The target is General transcription factor II-I repeat domain-containing protein 2 from Chionoecetes opilio.

Target sequence: MASNVLSTLRERCQGVRYFSLALDESTDVKDTAQLVIFFRGVTDNLDVVEEFLQLVPLKGTTTGADVLCAVLKCVDEMGLDLAKLSAVTTDGAPAMVGSTKGFASLLTKHCRDLGHQQDIVRFHCIVH

Starting nanobody, numbered sequentially along the chain: QVQLVESGGGLVQAGGSLRLSCAASGRTSTILAMGWFRQAPGKEREFVAAISWSDGSTYYADSVKGRFTISRDNAKNTVYLQMNSLKPEDTAVYYCAASFQIGDDGLKEETVRYWGQGTQVTVSS

Predicted structure:
């Protein structure tokens, strides 16, 4: 049952030319912090794919490296091509936007170290 | 998905040398680190060595420092473990590991995403 849902989601998301990820921290009914990962991609036909990918439980001392690990795990499980990643949207928390150890900075460095030529556009939500 | 294939295990006399290889194939772009663990009969699997895929930093268990060297070939998506001055205590199944993270002490077993099937190393006295 769950594997059929995941494989359908993977097919829709893998079919895009470029994609972005949006990360948001939320709290469930038990006051447990969770990382929400959203996907938005555009196909060659200009169709938009928007999907909720994962909800990742967070520990109270979550670092930018922990967020990077969660995102890379999600990308791996979805079979996505990091070369197609064009943008990330995060909240303004230090773990997300810190200049050297924040998630967005670590992800950008990782993609550059792989030889990807394009810079990832970084956004963060002011409301947070 | 990522597949890891080890090679280079075998039988060697104490004091000898052996070189292990691990080739990664598939969607490797998410891998931040690769390395080696080993498991001797009746013991828990333990960290041996790791290399960061991004900057090439290397990490070693204390028991192998100065004797083992980990290296990588990015063009072939392969890591190597050169094992010198082997001791009977090094006898174990050696497993290649790939992870989405690497810490100040190398890899932790619980963070490993992909494992190889293992290659036997036997050091005879």

All structures and effects on binding described here come from computer modelling rather than measurement.

## Mutant F100I/R113E

What does F100I/R113E, in the nanobody's CDR3, do to binding?

Prediction: The modelled interaction gets much weaker. In the starting design, F100 rests against the target's helical residues L72, K73 and D76, and R113 forms a salt bridge with that same aspartate. The mutant cannot be placed reliably on the target. Losing the aromatic ring and bringing a negative charge toward target D76 are both plausible causes. The starting design remains the template, the best design so far.

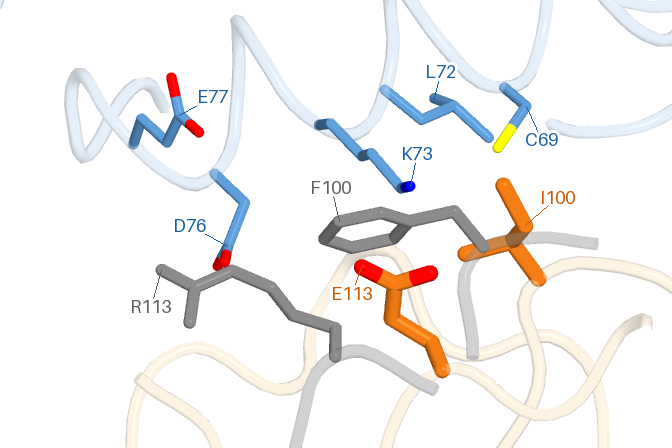
F100I/R113E near target C69, L72, K73, D76 and E77, with old side chains in gray, new ones in orange and target residues in blue. Only one of the repeated predictions is pictured each time, with dashes for its possible hydrogen bonds; only those that persist from model to model count as bonds in the text.

## Mutant R27K/L32F

How does the nanobody fare with R27K/L32F in CDR1?

Prediction: It is predicted to bind worse. The template's R27 hydrogen-bonds to the backbone of target G79, while its L32 lies against target L72 and H110. The mutant's binding geometry is uncertain. Lysine may not reproduce arginine's hydrogen bonding, or phenylalanine may be too bulky.

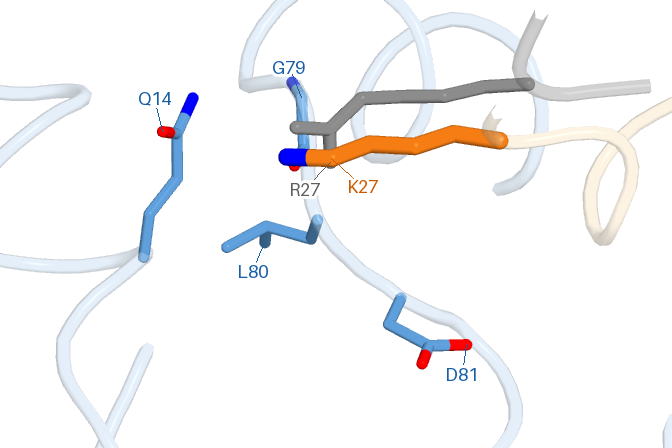
R27K with target Q14, G79, L80 and D81.

## Mutant R113K

What happens with R113K alone in CDR3?

Prediction: This mutation is expected to hurt. Lysine keeps the charge that pairs with target D76, yet the model finds no dependable arrangement for the complex. A positive charge here is evidently not enough to stand in for arginine.

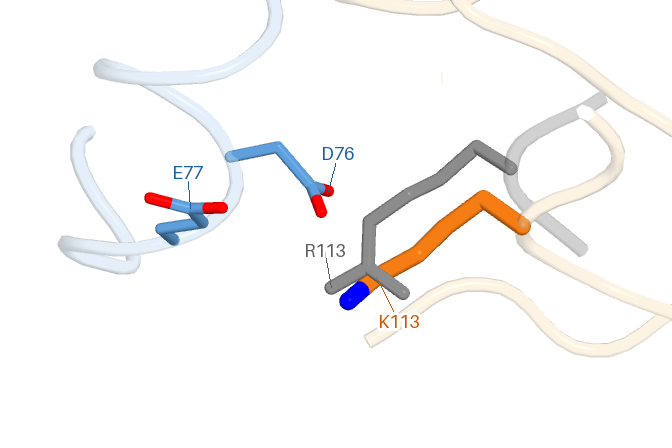
R113K beside target D76 and E77.

## Mutant L32I

How does L32I in CDR1 affect the interaction?

Prediction: Predicted binding is improved, and this mutant becomes the template. Isoleucine touches target L72 and H110 just as leucine does, so the contacts alone do not explain the gain. Branching closer to the backbone may fit this surface better or steady the loop.

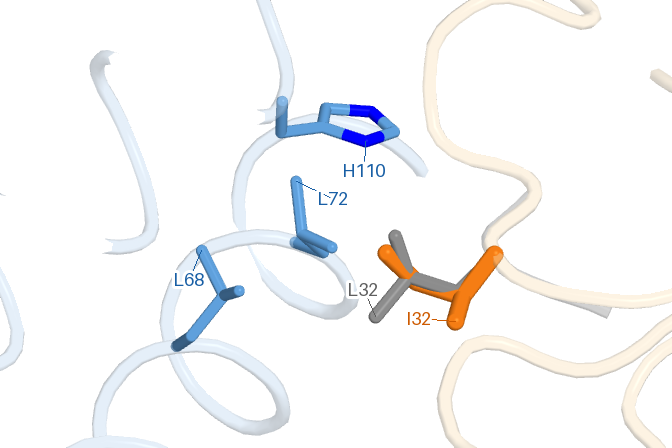
L32I with target L68, L72 and H110.

## Mutant S29Q/F100Q

What comes of S29Q/F100Q, which puts a glutamine in both CDR1 and CDR3?

Prediction: The pair is predicted to be harmful. Like serine, Q29 touches target L82 and hydrogen-bonds through its own backbone to target H110, and it adds bonds to the backbone of target L80 and L82. Q100 still meets target K73 and hydrogen-bonds to target D76, but loses the ring's contact with target L72.

The nanobody also shifts, with R27 gaining a bond to the backbone of target L80 and Y114 no longer resting against target D76. The extra hydrogen bonds may not repay the lost nonpolar packing, though neither mutation is tested alone.

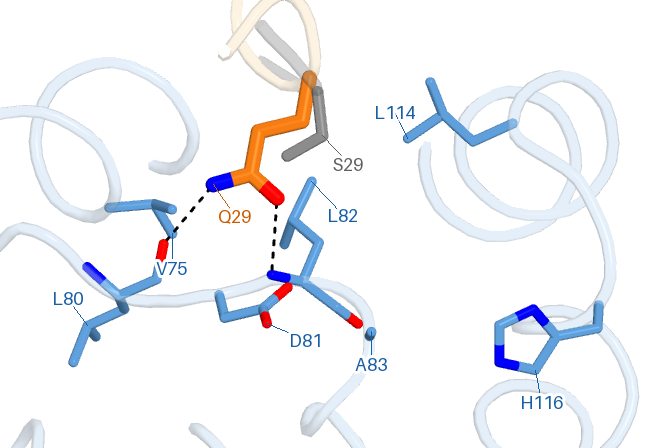
S29Q among target V75, L80, D81, L82, A83, L114 and H116.

## Mutant I31L

What is the effect of I31L in CDR1?

Prediction: Predicted binding is essentially unchanged, and the template keeps I31. Both side chains only graze target H110, so exchanging these similarly sized hydrophobic residues probably alters little at the interface.

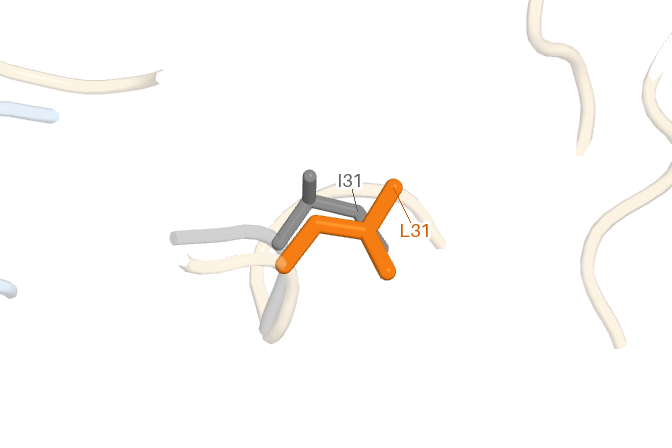
I31L, with no target residue near enough to be drawn.

## Mutant S54I/Y114F

How does S54I/Y114F, spanning CDR2 and CDR3, turn out?

Prediction: The mutant is predicted to bind far worse. The template's S54 only brushes target K109 and D113, whereas its Y114 lies against target D76 and hydrogen-bonds to it. No trustworthy complex emerges for the mutant. Phenylalanine lacks tyrosine's hydrogen-bonding hydroxyl, and isoleucine brings a greasy group toward charged residues, so either could contribute.

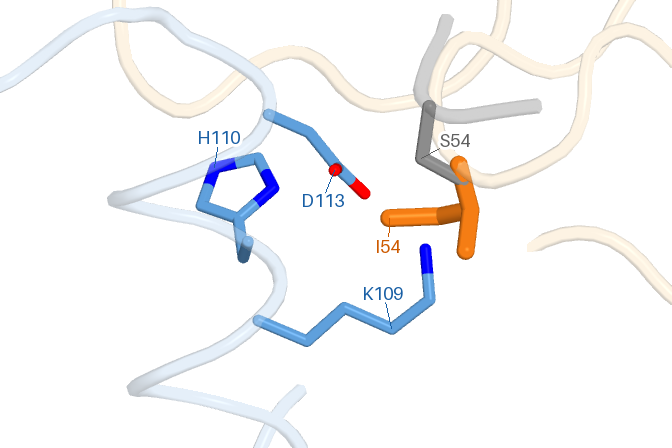
S54I laid onto the template's pose, near target K109, H110 and D113.

## Mutant S29V

What does S29V do in CDR1?

Prediction: Predicted binding is sharply reduced. Serine sits against target L82, with its backbone bonded to target H110, but with valine the nanobody's placement becomes unclear. A nonpolar side chain that branches right beside the backbone may crowd this spot or distort the loop.

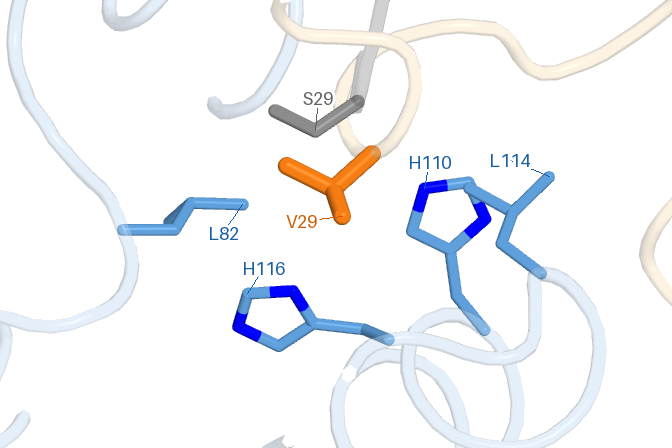
S29V with target L82, H110, L114 and H116.

## Mutant T30N

How does the interface respond to T30N in CDR1?

Prediction: The mutation is expected to hurt badly. Threonine nestles against L72, V75 and D76 on the target's helix, and the mutant's contacts cannot be assigned with confidence. Asparagine is more polar and lacks threonine's methyl group, which probably makes it a poor match for this partly hydrophobic patch.

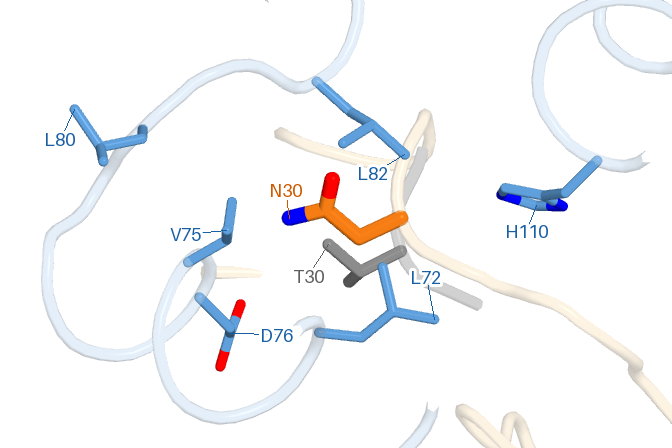
T30N with target L72, V75, D76, L80, L82 and H110.

## Mutant I32L/F100R

What follows from I32L/F100R, in CDR1 and CDR3?

Prediction: The modelled interaction becomes far weaker. The template's I32 and F100 both cover target L72, and the mutant has no well-defined pose. Leucine is already the less favored residue at binder position 32, so the reversion probably accounts for some of the loss. Arginine may add to it by replacing a ring with a positive charge near target K73.

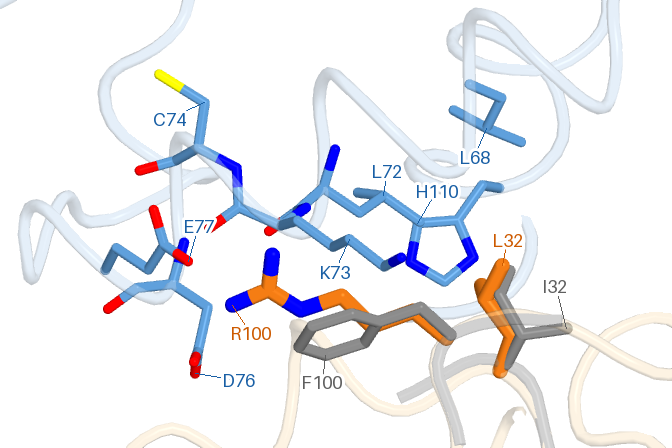
I32L/F100R laid onto the template's pose, with target residues including L72, K73, D76 and H110.

## Mutant S29D/I31L

What happens when CDR1 carries S29D/I31L?

Prediction: The modelled interaction gets stronger, and both mutations enter the template. D29 keeps serine's contacts with target L82 and H110 and adds a hydrogen bond to the backbone of target L82. Nearby, R27 gains contact with target L80 and D81, while L31 still only skims target H110.

Since I31L alone makes little difference, S29D is the likelier source of the gain. Its short carboxylate is well suited to accepting a backbone hydrogen bond, which seems to outweigh the like charge of nearby target D81.

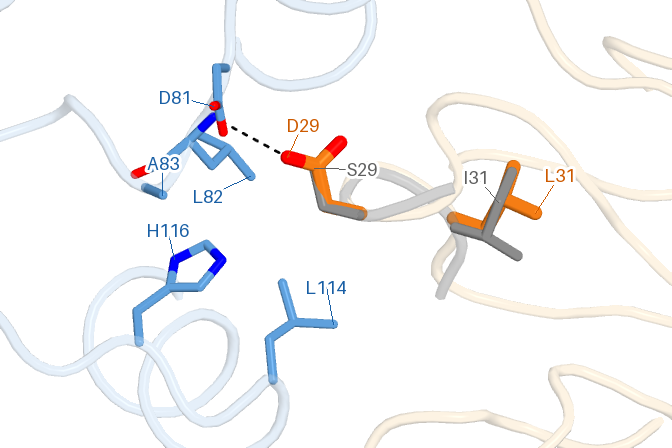
S29D/I31L with target D81, L82, A83, L114 and H116.

## Mutant R27T/S54V

How does R27T/S54V, in CDR1 and CDR2, compare with the template?

Prediction: It is predicted to be very harmful. R27 stretches along the target's G79, L80 and D81 loop, whereas the shorter threonine makes only glancing contact with target D76. In this template, S54 has a backbone hydrogen bond to target K109, a residue that V54 hardly reaches. The binder's D29 also picks up contact with target H116 but loses its bond to the backbone of target L82. A looser hold around the target's loop may explain the drop, though the two mutations cannot be separated.

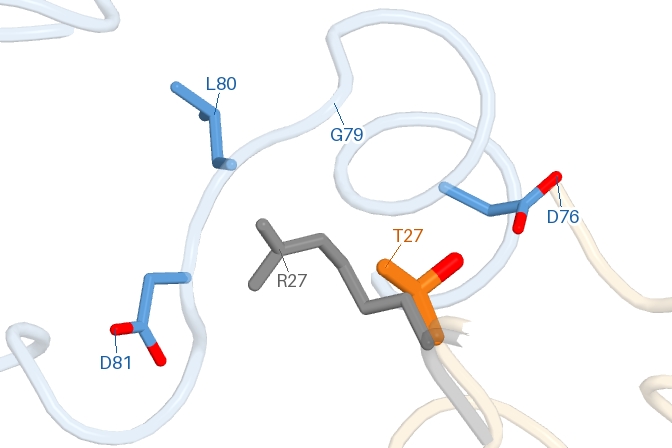
R27T beside target D76, G79, L80 and D81.

## Mutant T30S/F100V

What is the result of T30S/F100V, in CDR1 and CDR3?

Prediction: Predicted binding is greatly reduced. Between them, T30 and F100 cover L72, K73, V75 and D76 on the target's helix. The model cannot settle on a position for the mutant. Both replacements remove nonpolar surface, so poorer coverage of the helix is a reasonable inference, with each mutation's share unknown.

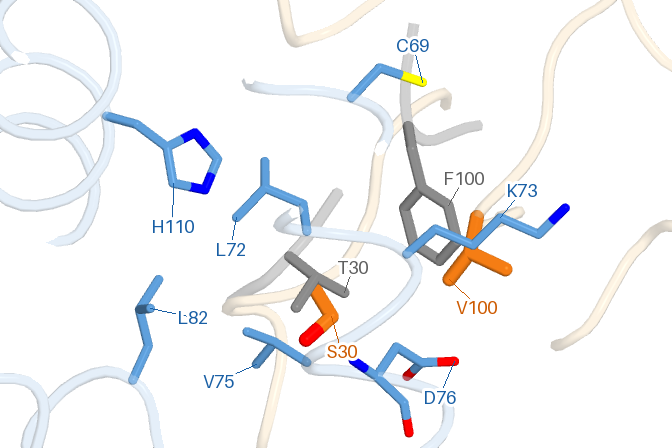
T30S/F100V with target residues including C69, L72, K73, V75 and D76.

## Mutant W53L/R113N

What does W53L/R113N, in CDR2 and CDR3, do to the interaction?

Prediction: The pair is expected to help, and it is carried into the template. Neither tryptophan nor leucine at binder position 53 contacts the target consistently. N113 gives up the salt bridge to target D76 without finding a steady partner, and R27 loses its contacts with target L80 and D81. These changes do not explain the gain, and neither mutation can take the credit alone. The salt bridge does appear dispensable in this setting.

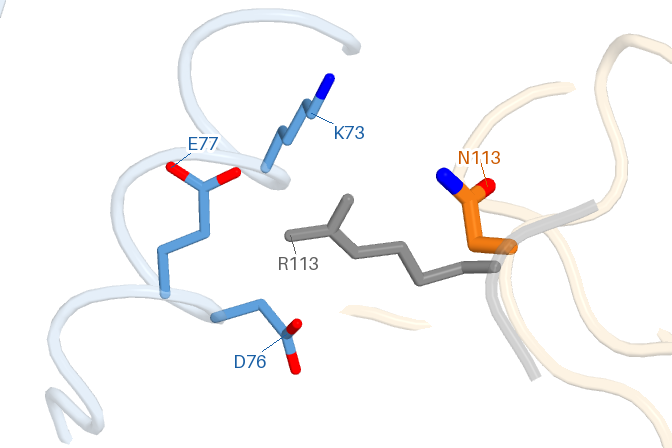
R113N with target K73, D76 and E77.

## Mutant D29L

How does the nanobody fare with D29L in CDR1?

Prediction: It is predicted to bind worse, so D29 stays. Leucine removes the like-charge pairing with target D81, keeps the contacts with target L82, H110 and L114, and adds one with target A83. However, the hydrogen bond to the backbone of target L82 disappears, and T30 loses touch with target D76. A well-placed hydrogen bond seems worth more here than extra hydrophobic contact.

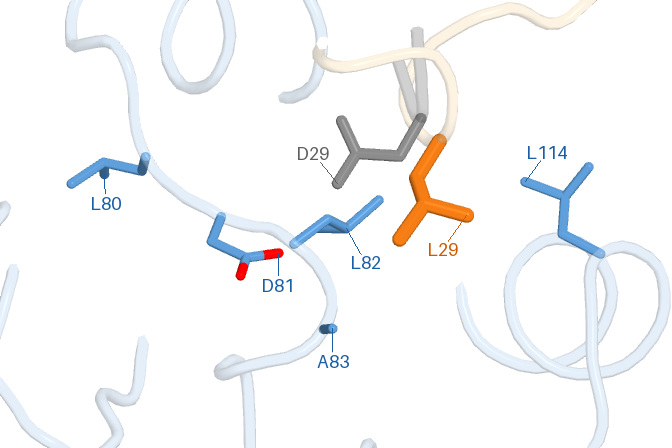
D29L among target L80, D81, L82, A83 and L114.

## Mutant L31A

What effect does L31A have in CDR1?

Prediction: The modelled interaction gets weaker, and the template keeps L31. Leucine and alanine both make only marginal contact with target H110, so the interface offers no clear explanation. A larger side chain may support the shape of CDR1, which would fit isoleucine and leucine performing alike.

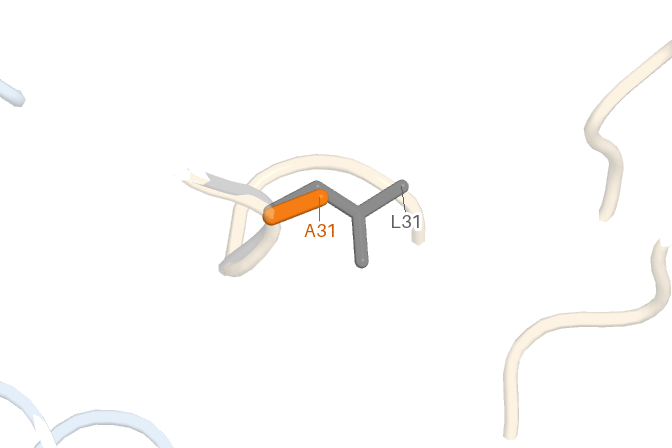
L31A, with no target residue close enough to appear.

## What does this target want from a binder?

The best design overall carries S29D/I31L/L32I/W53L/R113N. It is predicted to bind far better than the starting nanobody, with moderate confidence in its modelled interface.

Final sequence: QVQLVESGGGLVQAGGSLRLSCAASGRTDTLIAMGWFRQAPGKEREFVAAISLSDGSTYYADSVKGRFTISRDNAKNTVYLQMNSLKPEDTAVYYCAASFQIGDDGLKEETVNYWGQGTQVTVSS

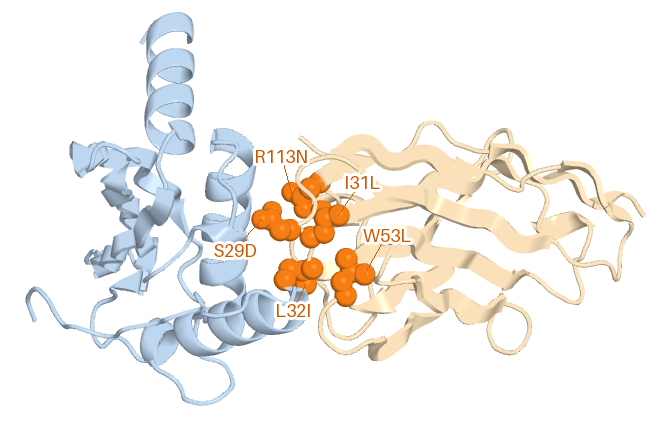
The whole final complex, with the target in pale blue, the binder in pale orange and side chains that differ from the start as orange spheres.

The predictions favor a binder that covers the target's helix around L72 with nonpolar groups. On the nanobody, these come from threonine at 30, isoleucine at 32 and phenylalanine at 100, with F100 and Q101 also reaching target C69. Hydrogen bonds border this patch: Y114 bonds to target D76, framework Q1 to that residue's backbone, and R27 to the backbone of target G79. At binder position 29, the preference is for a short hydrogen-bond acceptor, aspartate, that can reach the backbone of target L82.

Away from the main contacts, the predictions favor leucine or isoleucine at binder position 31, and L53 together with N113. They disfavor valine or leucine at 29, asparagine at 30, alanine at 31 and lysine at 113. Every mutant that replaces the binder's R27, S54, F100 or Y114 is also predicted to bind worse, so these are sensible to keep, although each is changed only alongside another mutation.